# A nanobody against a DUF2958 domain

The target is a DUF2958 domain-containing protein from Spirochaetota. The site is a stretch of strands, rich in aromatic side chains and glutamates, bordered by loops and helices.

Target sequence: MILLPLEIEEQIPLLYSTENYKPENVSVIIKYFYPCGSATWYVTEYSPADKLFFGFAELLRGEGELGYFSLAELSNFKDKYGIGIERDVNFSGCLLQVILNGKRP

Starting nanobody: QVQLVESGGGLVQPGGSLRLSCVASGFTSSYYVMNWFRQAPGKEREFVAGVRIGFSLTYYADSVKGRFTVSRDDAKNTVYLQMNSLKPEDTGVYYCKRSIHLSSEDLWGQGTQVTVSS

A model of the two together, with the target as the first chain:
Amino acid sequence: MILLPLEIEEQIPLLYSTENYKPENVSVIIKYFYPCGSATWYVTEYSPADKLFFGFAELLRGEGELGYFSLAELSNFKDKYGIGIERDVNFSGCLLQVILNGKRP
Amino acid sequence: QVQLVESGGGLVQPGGSLRLSCVASGFTSSYYVMNWFRQAPGKEREFVAGVRIGFSLTYYADSVKGRFTVSRDDAKNTVYLQMNSLKPEDTGVYYCKRSIHLSSEDLWGQGTQVTVSS
């Protein structure tokens, strides 16, 4: 599947552009997930030049963290069955603070 | 070789304060976040606070907002967690972690115990 369609890419705030907002006012635009596990990535910012996201990544339950992750990291991952990372097309967005408080919509 | 060392934990009464330190060595990355976590016995590890290194951006879980403050001293490669108005619910092992995504190597400190009890 296409992880970052152009129309979604154009809607994501640029990297560092949410620095003027409190986390309770920062929107999560994209949810990525690994369909065979619990790993999730919640995206709030993107740099087209660096192909780099900022957001909240949780590879193992209870180990979610704010950080940076690249489009290449997500696109290049394949498990031993060839299954990769997917974009949640049913994700309707949320505020970053919701994620920081432990919810995983 | 990057290493993270937490310190500053201890036993404190409800309403008291502690300052945790996370000292990083060997670290050279331009893009990372230093995150603080805590884990109480029998509970999952949870996010507490974070700071985007190189900027003044800080993030907090609602349970600690207004009571905890993250700060940094770039000259010492140290991130601090100032914990005020401590509650028994704040008891746990506190960890700092450099953000590592799909990497095969997670970088955690060893943790520091914070106990809030009368």
């Amino acid at each position: 599947m296409i992880l970052l369609p152009l129309e979604i890419e154009e809607q994501i705030p640029l990297l560092y552009s949410t620095e003027n907002y409190k986390p309770e006012n920062v929107s999560v635009i994209i949810k990525y997930f690994y369909p065979c596990g619990s790993a999730t990535w919640y995206v709030t910012e993107y740099s087209p030049a660096d192909k780099l996201f900022f957001g909240f990544a949780e590879l193992l339950r209870g180990e979610g963290e704010l950080g940076y992750f690249s489009l290449a990291e997500l696109s290049n991952f394949k498990d031993k069955y060839g299954i990769g990372i997917e974009r949640d097309v049913n994700f309707s967005g949320c505020l970053l603070q919701v994620i920081l408080n432990g919810k995983r919509p | 070789q990057v290493q993270l060392v937490e310190s500053g934990g201890g036993l404190v009464q409800p309403g008291g304060s502690l300052r945790l330190s996370c000292v990083a060595s060997g670290f050279t990355s331009s893009y990372y976040v230093m995150n603080w976590f805590r884990q109480a016995p029998g509970k999952e590890r949870e996010f507490v606070a974070g700071v985007r290194i190189g900027f003044s951006l800080t993030y907090y879980a609602d349970s600690v907002k207004g009571r905890f403050t993250v700060s940094r001293d770039d000259a010492k490669n140290t991130v601090y967690l100032q914990m005020n108005s401590l509650k028994p619910e704040d008891t746990g092992v506190y960890y700092c972690k450099r953000s590592i995504h799909l990497s095969s190597e997670d970088l955690w400190g060893q943790g520091t115990q914070v106990t809030v009890s009368s």

Numbering is sequential along each chain and follows no antibody scheme. All structures and outcomes here are computational predictions, and none is measured. Each mutant is built on and compared with the reference, the best design so far, which is initially the starting nanobody.

## CDR3 and its neighbours

The binder carrying p.His101Tyr/p.Leu102Tyr is predicted to underperform the reference. In CDR3, His101 only grazes target Tyr68 and Glu73, while Leu102 lies against target Trp41, Leu59 and Glu73. Two phenol rings may fit poorly here, but the mutant has no reliable pose to confirm that.

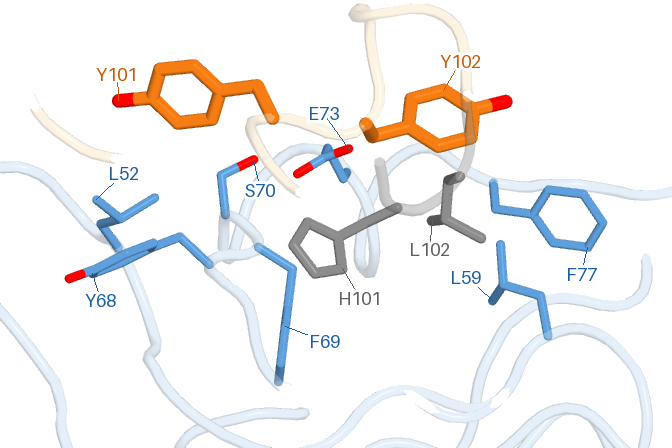
The p.His101Tyr/p.Leu102Tyr swaps overlaid on the reference pose near target Tyr68 and Glu73, with old side chains gray, new ones orange and target residues blue. Throughout, dashed lines are the polar contacts of just the one model drawn; some don't hold up in repeat predictions, and the text doesn't count them.

For p.Arg52Ile/p.Leu102Arg, modelled binding worsens sharply. Arg52, in CDR2, forms a salt bridge with target Glu45, hydrogen-bonds to Tyr68 and rests against Tyr16 and Phe54. The new pose is uncertain, but isoleucine can supply neither polar interaction, and Arg102 brings charge to a partly hydrophobic patch.

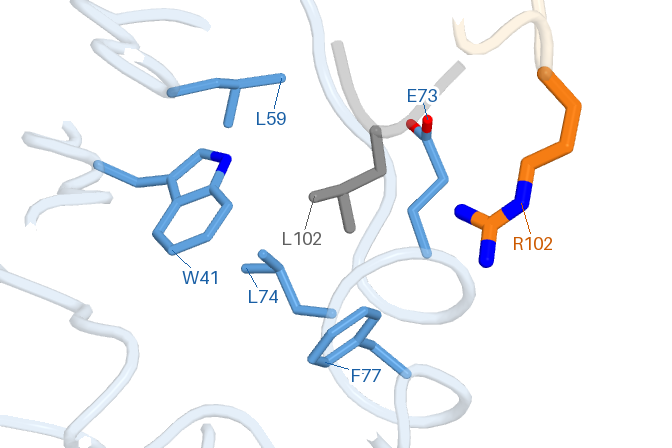
The p.Leu102Arg swap overlaid near target Trp41, Leu59 and Glu73.

The combination p.Val33Thr/p.Ser99Thr/p.His101Ile/p.Leu102Arg is expected to lower affinity greatly. Val33, in CDR1, covers target Leu66, Gly67 and Tyr68, and Ser99 touches target Glu65. Threonine keeps valine's shape but adds a hydroxyl that may be costly to bury. With four swaps and no dependable pose, the cause stays open.

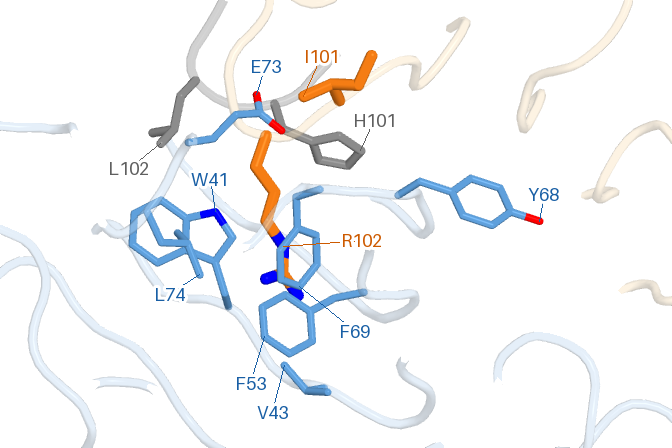
The p.His101Ile/p.Leu102Arg swaps overlaid near target Trp41, Tyr68 and Glu73.

With p.Arg52Pro/p.Leu102Met, the binder falls far behind the reference in predicted binding. Methionine is a fairly conservative substitute for leucine, so I suspect the proline, which removes the bridge to target Glu45 and constrains the backbone. The model cannot place this mutant with confidence.

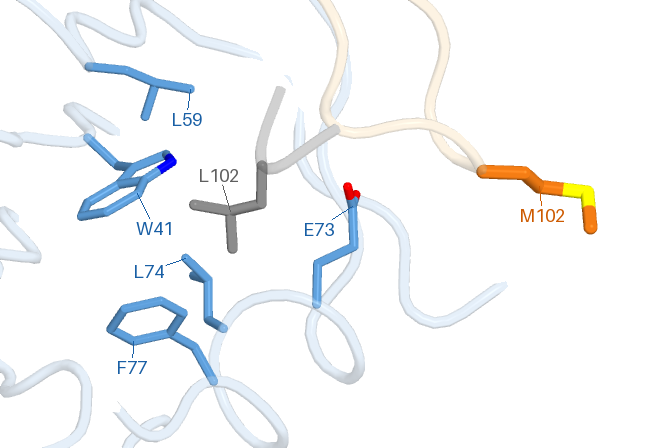
The p.Leu102Met swap overlaid near target Trp41, Leu59 and Phe77.

Computed binding drops steeply with p.Lys97Asn/p.Leu102Ala. Lys97, at the base of CDR3, pairs with target Glu65. Asparagine is shorter and neutral, and alanine has little surface to offer target Trp41 and Leu59. Either loss could matter, and no trustworthy pose emerges.

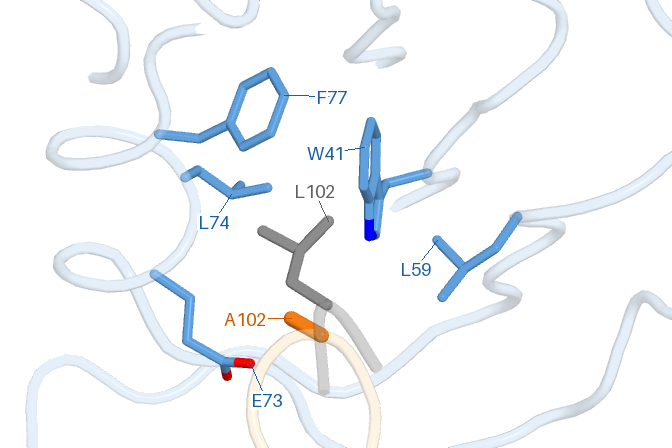
The p.Leu102Ala swap near target Trp41, Leu59 and Glu73.

## CDR1 and the target strand

The swaps p.Tyr31Phe/p.Asn35Leu/p.Arg98Tyr/p.Leu102Tyr are expected to reduce affinity substantially. Binder Tyr31 contacts target Tyr16, Leu52 and Tyr68, whereas Arg98 hardly reaches target Glu65. Binder Asn35 hydrogen-bonds to the backbone of target Leu66, which a leucine side chain cannot do. That is one plausible cost, though the pose is unresolved.

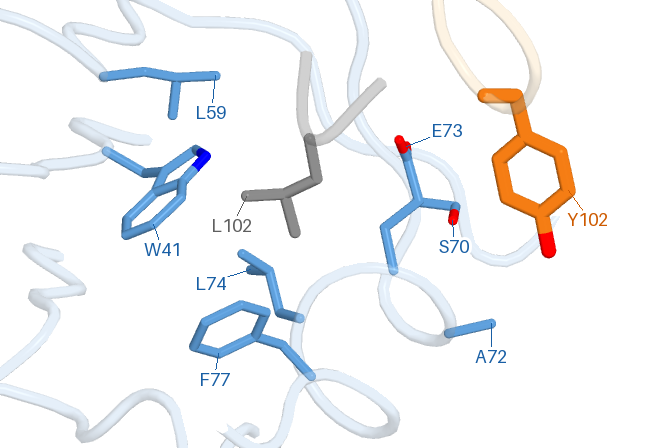
The p.Leu102Tyr swap overlaid near target Trp41, Leu59 and Glu73.

Carrying p.Tyr31Ile/p.Val33Leu, the binder is predicted to trail the reference. Both old side chains touch target Tyr68. The replacements are hydrophobic, but one gives up a ring and the other adds bulk, so shape may matter here. There is no secure pose to check.

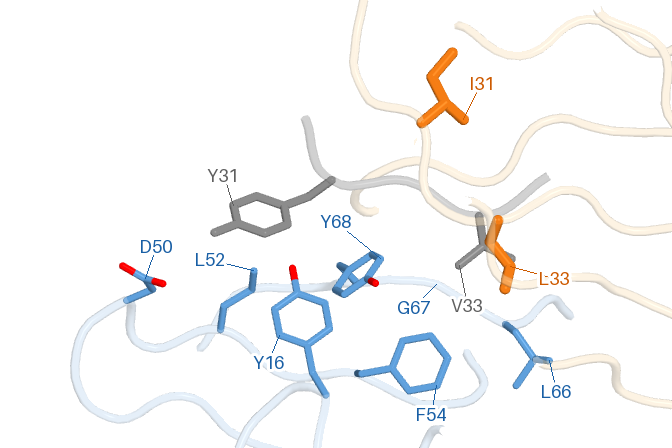
The p.Tyr31Ile/p.Val33Leu swaps near target Tyr16, Leu66 and Tyr68.

## Where CDR2 and CDR3 meet the target

For p.Phe55Leu/p.Ser99Met, modelled binding improves. Leu55, in CDR2, keeps phenylalanine's contact with target Tyr16, although binder Arg52 loses its own. Where Ser99 touched only target Glu65, Met99 also reaches Ala57, Gly67 and Phe69 and makes a backbone hydrogen bond to Glu65. The broader packing may help, but the swaps are not tested separately. Both carry forward into the new reference.

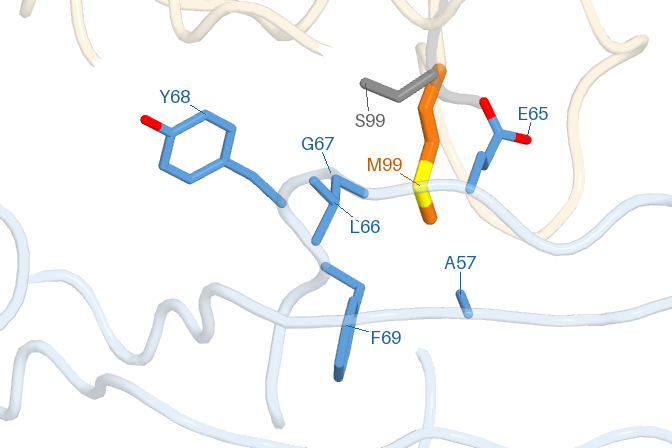
The p.Ser99Met swap near target Ala57, Glu65, Gly67 and Phe69.

The set p.Gly54Lys/p.Leu57Thr/p.Met99Gly/p.Leu102Pro is expected to raise affinity. In CDR2, position 54 makes no stable contact before or after. Leu57 has none in the reference either, but Thr57 hydrogen-bonds to the backbone of target Glu19, a residue that binder Leu55 now also touches.

In CDR3, Gly99 gives up methionine's packing and just brushes the target strand. Leu102, by now against target Trp41, Phe69 and Glu73 with a backbone hydrogen bond to the last, gives way to a proline lying on Leu59 and Phe69. Binder Trp108 gains a hydrogen bond to target Glu63, while Lys97 loses packing on Glu65 but keeps its salt bridge. A flexible glycine and a rigid proline may reshape the loop favorably, though no single swap can take the credit. This mutant becomes the reference.

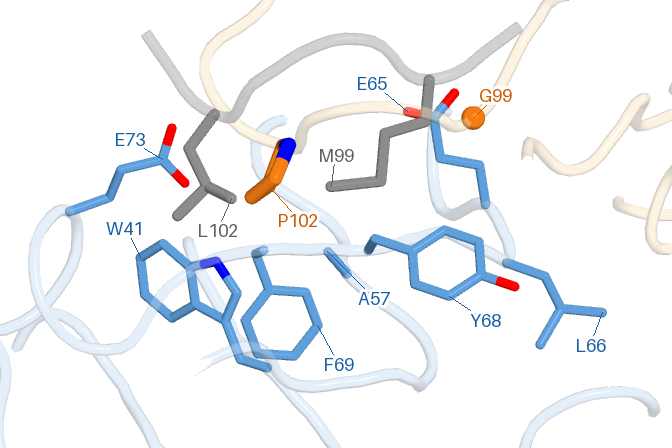
The p.Met99Gly/p.Leu102Pro swaps near target Trp41, Glu65 and Phe69.

The binder with p.Arg52Tyr/p.Gly99Tyr is predicted to bind far less well than the reference and has no convincing pose. Tyrosine might still pack against target Phe54, but it cannot balance the charge of Glu45. A ring replacing Gly99 may also disturb CDR3.

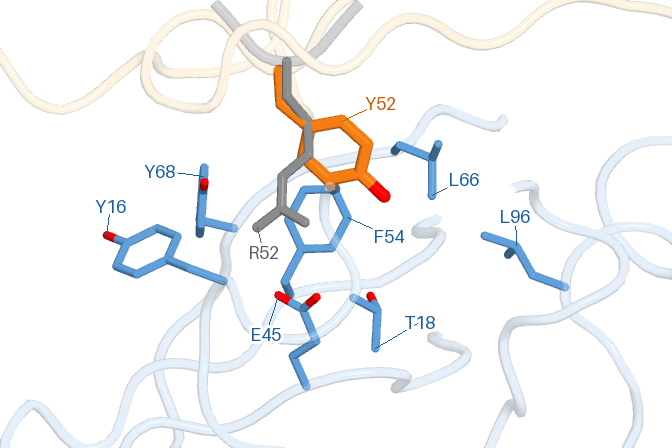
The p.Arg52Tyr swap near target Glu45, Phe54 and Tyr68.

Computed binding deteriorates markedly with p.Arg52Trp/p.Thr57Leu/p.Tyr59Ser/p.Gly99Ser. Binder Tyr59 spans target Pro23, Phe54, Leu66, Leu96 and Leu100, a hydrophobic surface too broad for serine. The side chains bonding to target Glu45 and Glu19 go as well, leaving several possible causes and no firm pose.

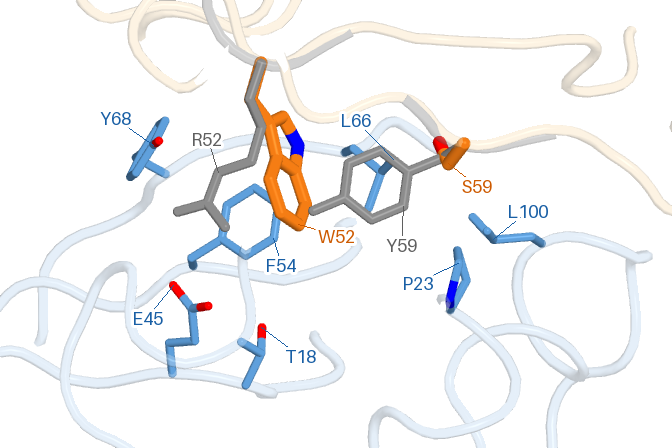
The p.Arg52Trp/p.Tyr59Ser swaps overlaid near target Pro23, Glu45 and Phe54.

## Around target Leu66 and Tyr68

The swaps p.Val33Pro/p.Asn35Tyr/p.Leu55Val/p.Arg98Asn are expected to cost a great deal of affinity. Binder Val33 and Asn35 both meet target Leu66, where proline could distort the binder's strand and tyrosine would displace a hydrogen-bonding amide. Valine also shortens the side chain reaching target Tyr16 and Glu19. The binding mode is uncertain, so these remain inferences.

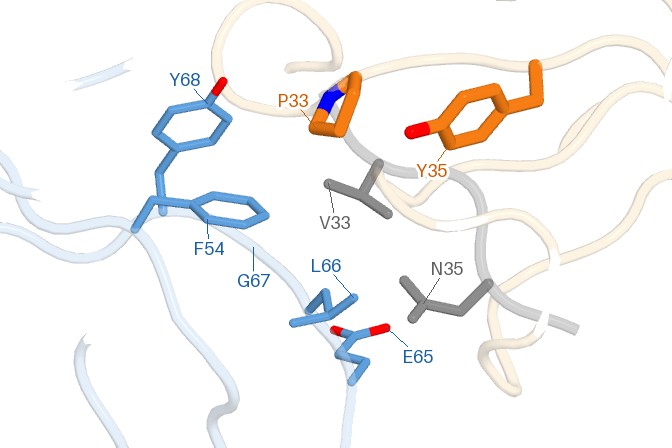
The p.Val33Pro/p.Asn35Tyr swaps near target Glu65, Leu66 and Gly67.

Bearing p.Arg52Ile/p.Gly99Ser/p.Ile100Glu/p.Pro102Tyr, the binder ranks far below the reference in predicted binding and cannot be reliably positioned. Ile100 only skims target Tyr68, but glutamate there adds negative charge near an acidic surface. The mutant also lacks the bridge to target Glu45 and the proline against Leu59 and Phe69.

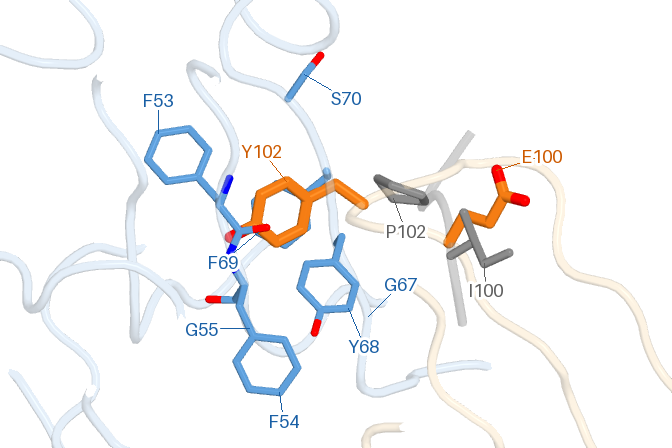
The p.Ile100Glu/p.Pro102Tyr swaps overlaid near target Tyr68 and Phe69.

For p.Tyr32Ser/p.Tyr59Asp, modelled binding is much weaker. Binder Tyr32 makes only glancing contact with target Tyr68, though it could support CDR1. The more obvious suspect is Asp59, a small, charged side chain facing the target leucines that tyrosine covered. No clear pose is available to separate the two.

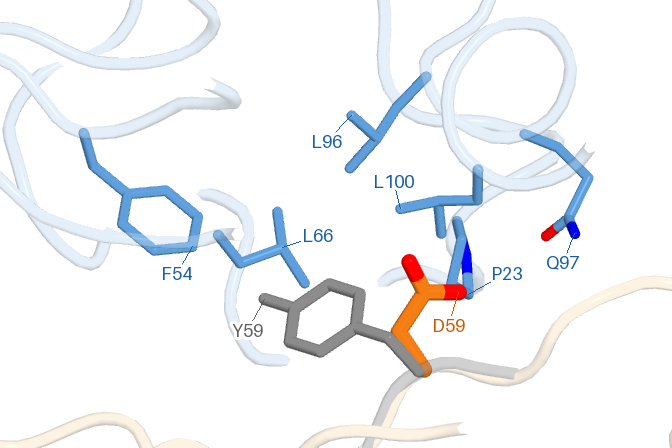
The p.Tyr59Asp swap overlaid near target Phe54, Leu66, Leu96 and Leu100.

The combination p.Tyr31Ser/p.Arg52Ile/p.Gly99Ser/p.His101Ile is expected to lower affinity severely. In this reference, Tyr31 rests on target Tyr16 and His101 hydrogen-bonds to target Glu73. The pose is undetermined, but the swaps remove that ring along with the polar partners of both Glu45 and Glu73.

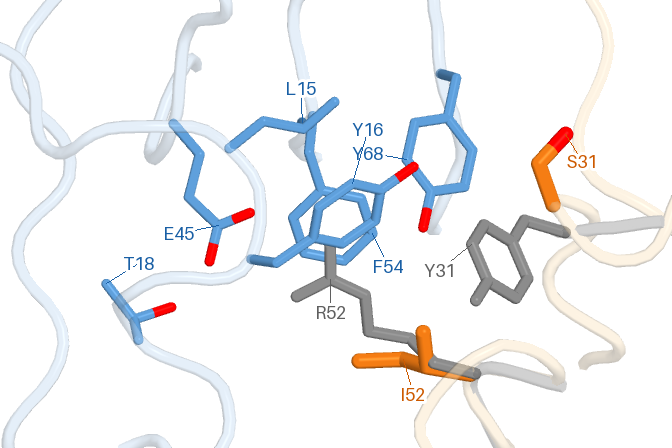
The p.Tyr31Ser/p.Arg52Ile swaps overlaid near target Tyr16, Glu45 and Tyr68.

## The loops along the acidic surface

With p.Ile100Lys/p.Pro102Phe, the binder is predicted to fall well short of the reference. Lysine might seem suited to the target's glutamates, and phenylalanine to its Leu59 and Phe69. Perhaps the loop needs the shape that Ile100 and Pro102 give it, but without a credible pose the contacts offer no answer.

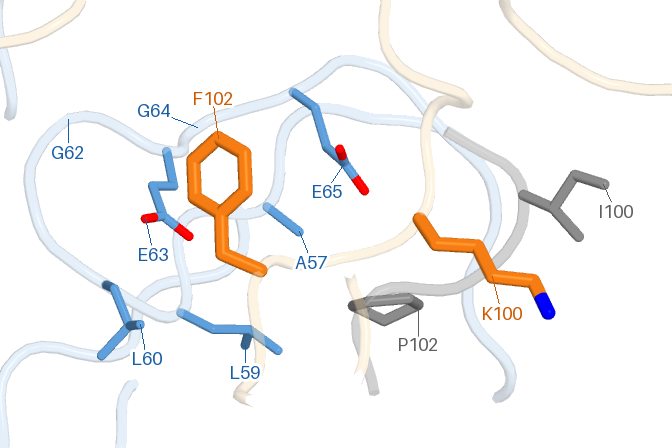
The p.Ile100Lys/p.Pro102Phe swaps overlaid near target Leu59, Glu63 and Glu65.

Computed binding declines heavily with p.Tyr31Val/p.Arg52Phe, again without a settled pose. Valine offers target Tyr16 less surface than tyrosine does. Phenylalanine can neither pair with target Glu45 nor hydrogen-bond to Tyr68, which suggests that bulk is no substitute for arginine's polar tip.

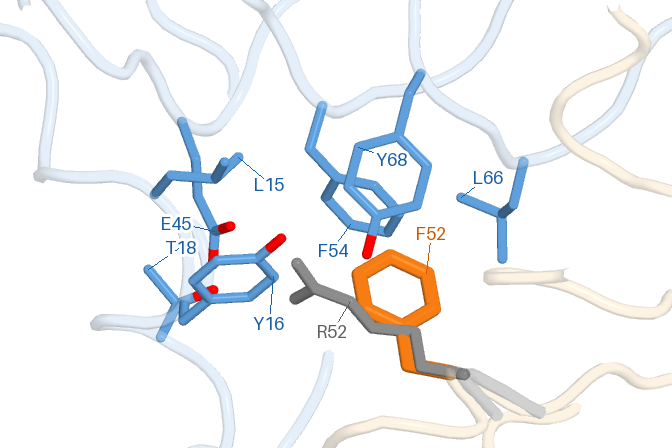
The p.Arg52Phe swap overlaid near target Glu45, Phe54 and Tyr68.

The pair p.Tyr32Asn/p.Gly99Leu is expected to weaken binding greatly. Asn32 grazes target Tyr68 much as tyrosine did. Leu99 and Lys97 both gain packing against target Glu65, but binder Asp106 now sits close to that same glutamate. Repulsion between the two acids may outweigh the added contact.

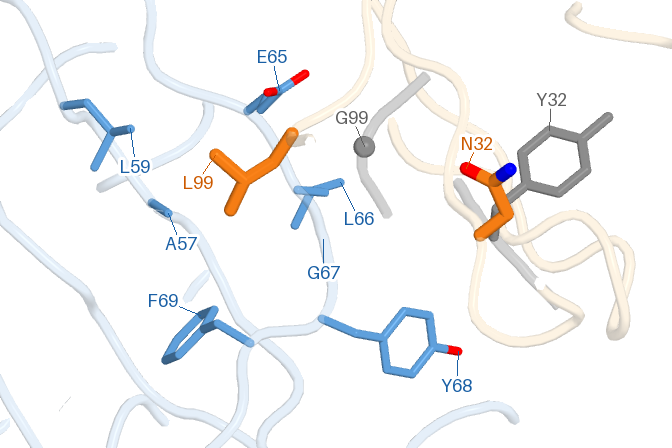
The p.Tyr32Asn/p.Gly99Leu swaps near target Glu65, Leu66 and Tyr68.

## The whole interface

The best design carries p.Gly54Lys/p.Phe55Leu/p.Leu57Thr/p.Ser99Gly/p.Leu102Pro relative to the start. It is predicted to bind far better than the starting nanobody, with moderate confidence in the modelled interface.

Final sequence: QVQLVESGGGLVQPGGSLRLSCVASGFTSSYYVMNWFRQAPGKEREFVAGVRIKLSTTYYADSVKGRFTVSRDDAKNTVYLQMNSLKPEDTGVYYCKRGIHPSSEDLWGQGTQVTVSS

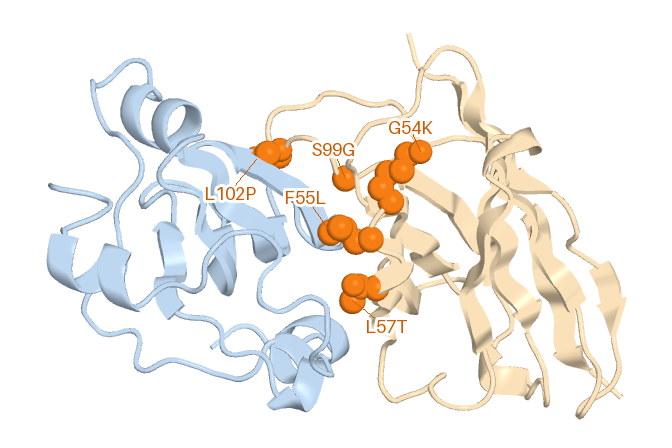
The final complex, with the target pale blue, the binder pale orange and side chains differing from the start as orange spheres.

The predictions favor a hydrophobic center, with binder Val33, Phe47 and Tyr59 gathered around target Leu66 and Asn35 bonding to its backbone. Around it they favor partners for the target's glutamates: Arg52 for Glu45, Lys97 for Glu65, His101 for Glu73, and a threonine at 57 for the backbone of Glu19. Binder Tyr31 and Leu55 cover target Tyr16. The framework, never varied here, adds salt bridges from Glu44 and Lys65 to target Arg61 and Glu24, and hydrogen bonds from Asp62 to target Gln97 and Asn101.

In CDR3, the favored design pairs Gly99 with Pro102. Methionine at 99 also appears in an improved mutant, so that position follows no simple size rule. The predictions argue against replacing Arg52 with an uncharged residue, making position 59 small and polar, placing an aromatic ring at 102, or bringing an acid near target Glu65. Since every mutant combines swaps, these preferences are inferred from recurring patterns and modelled contacts.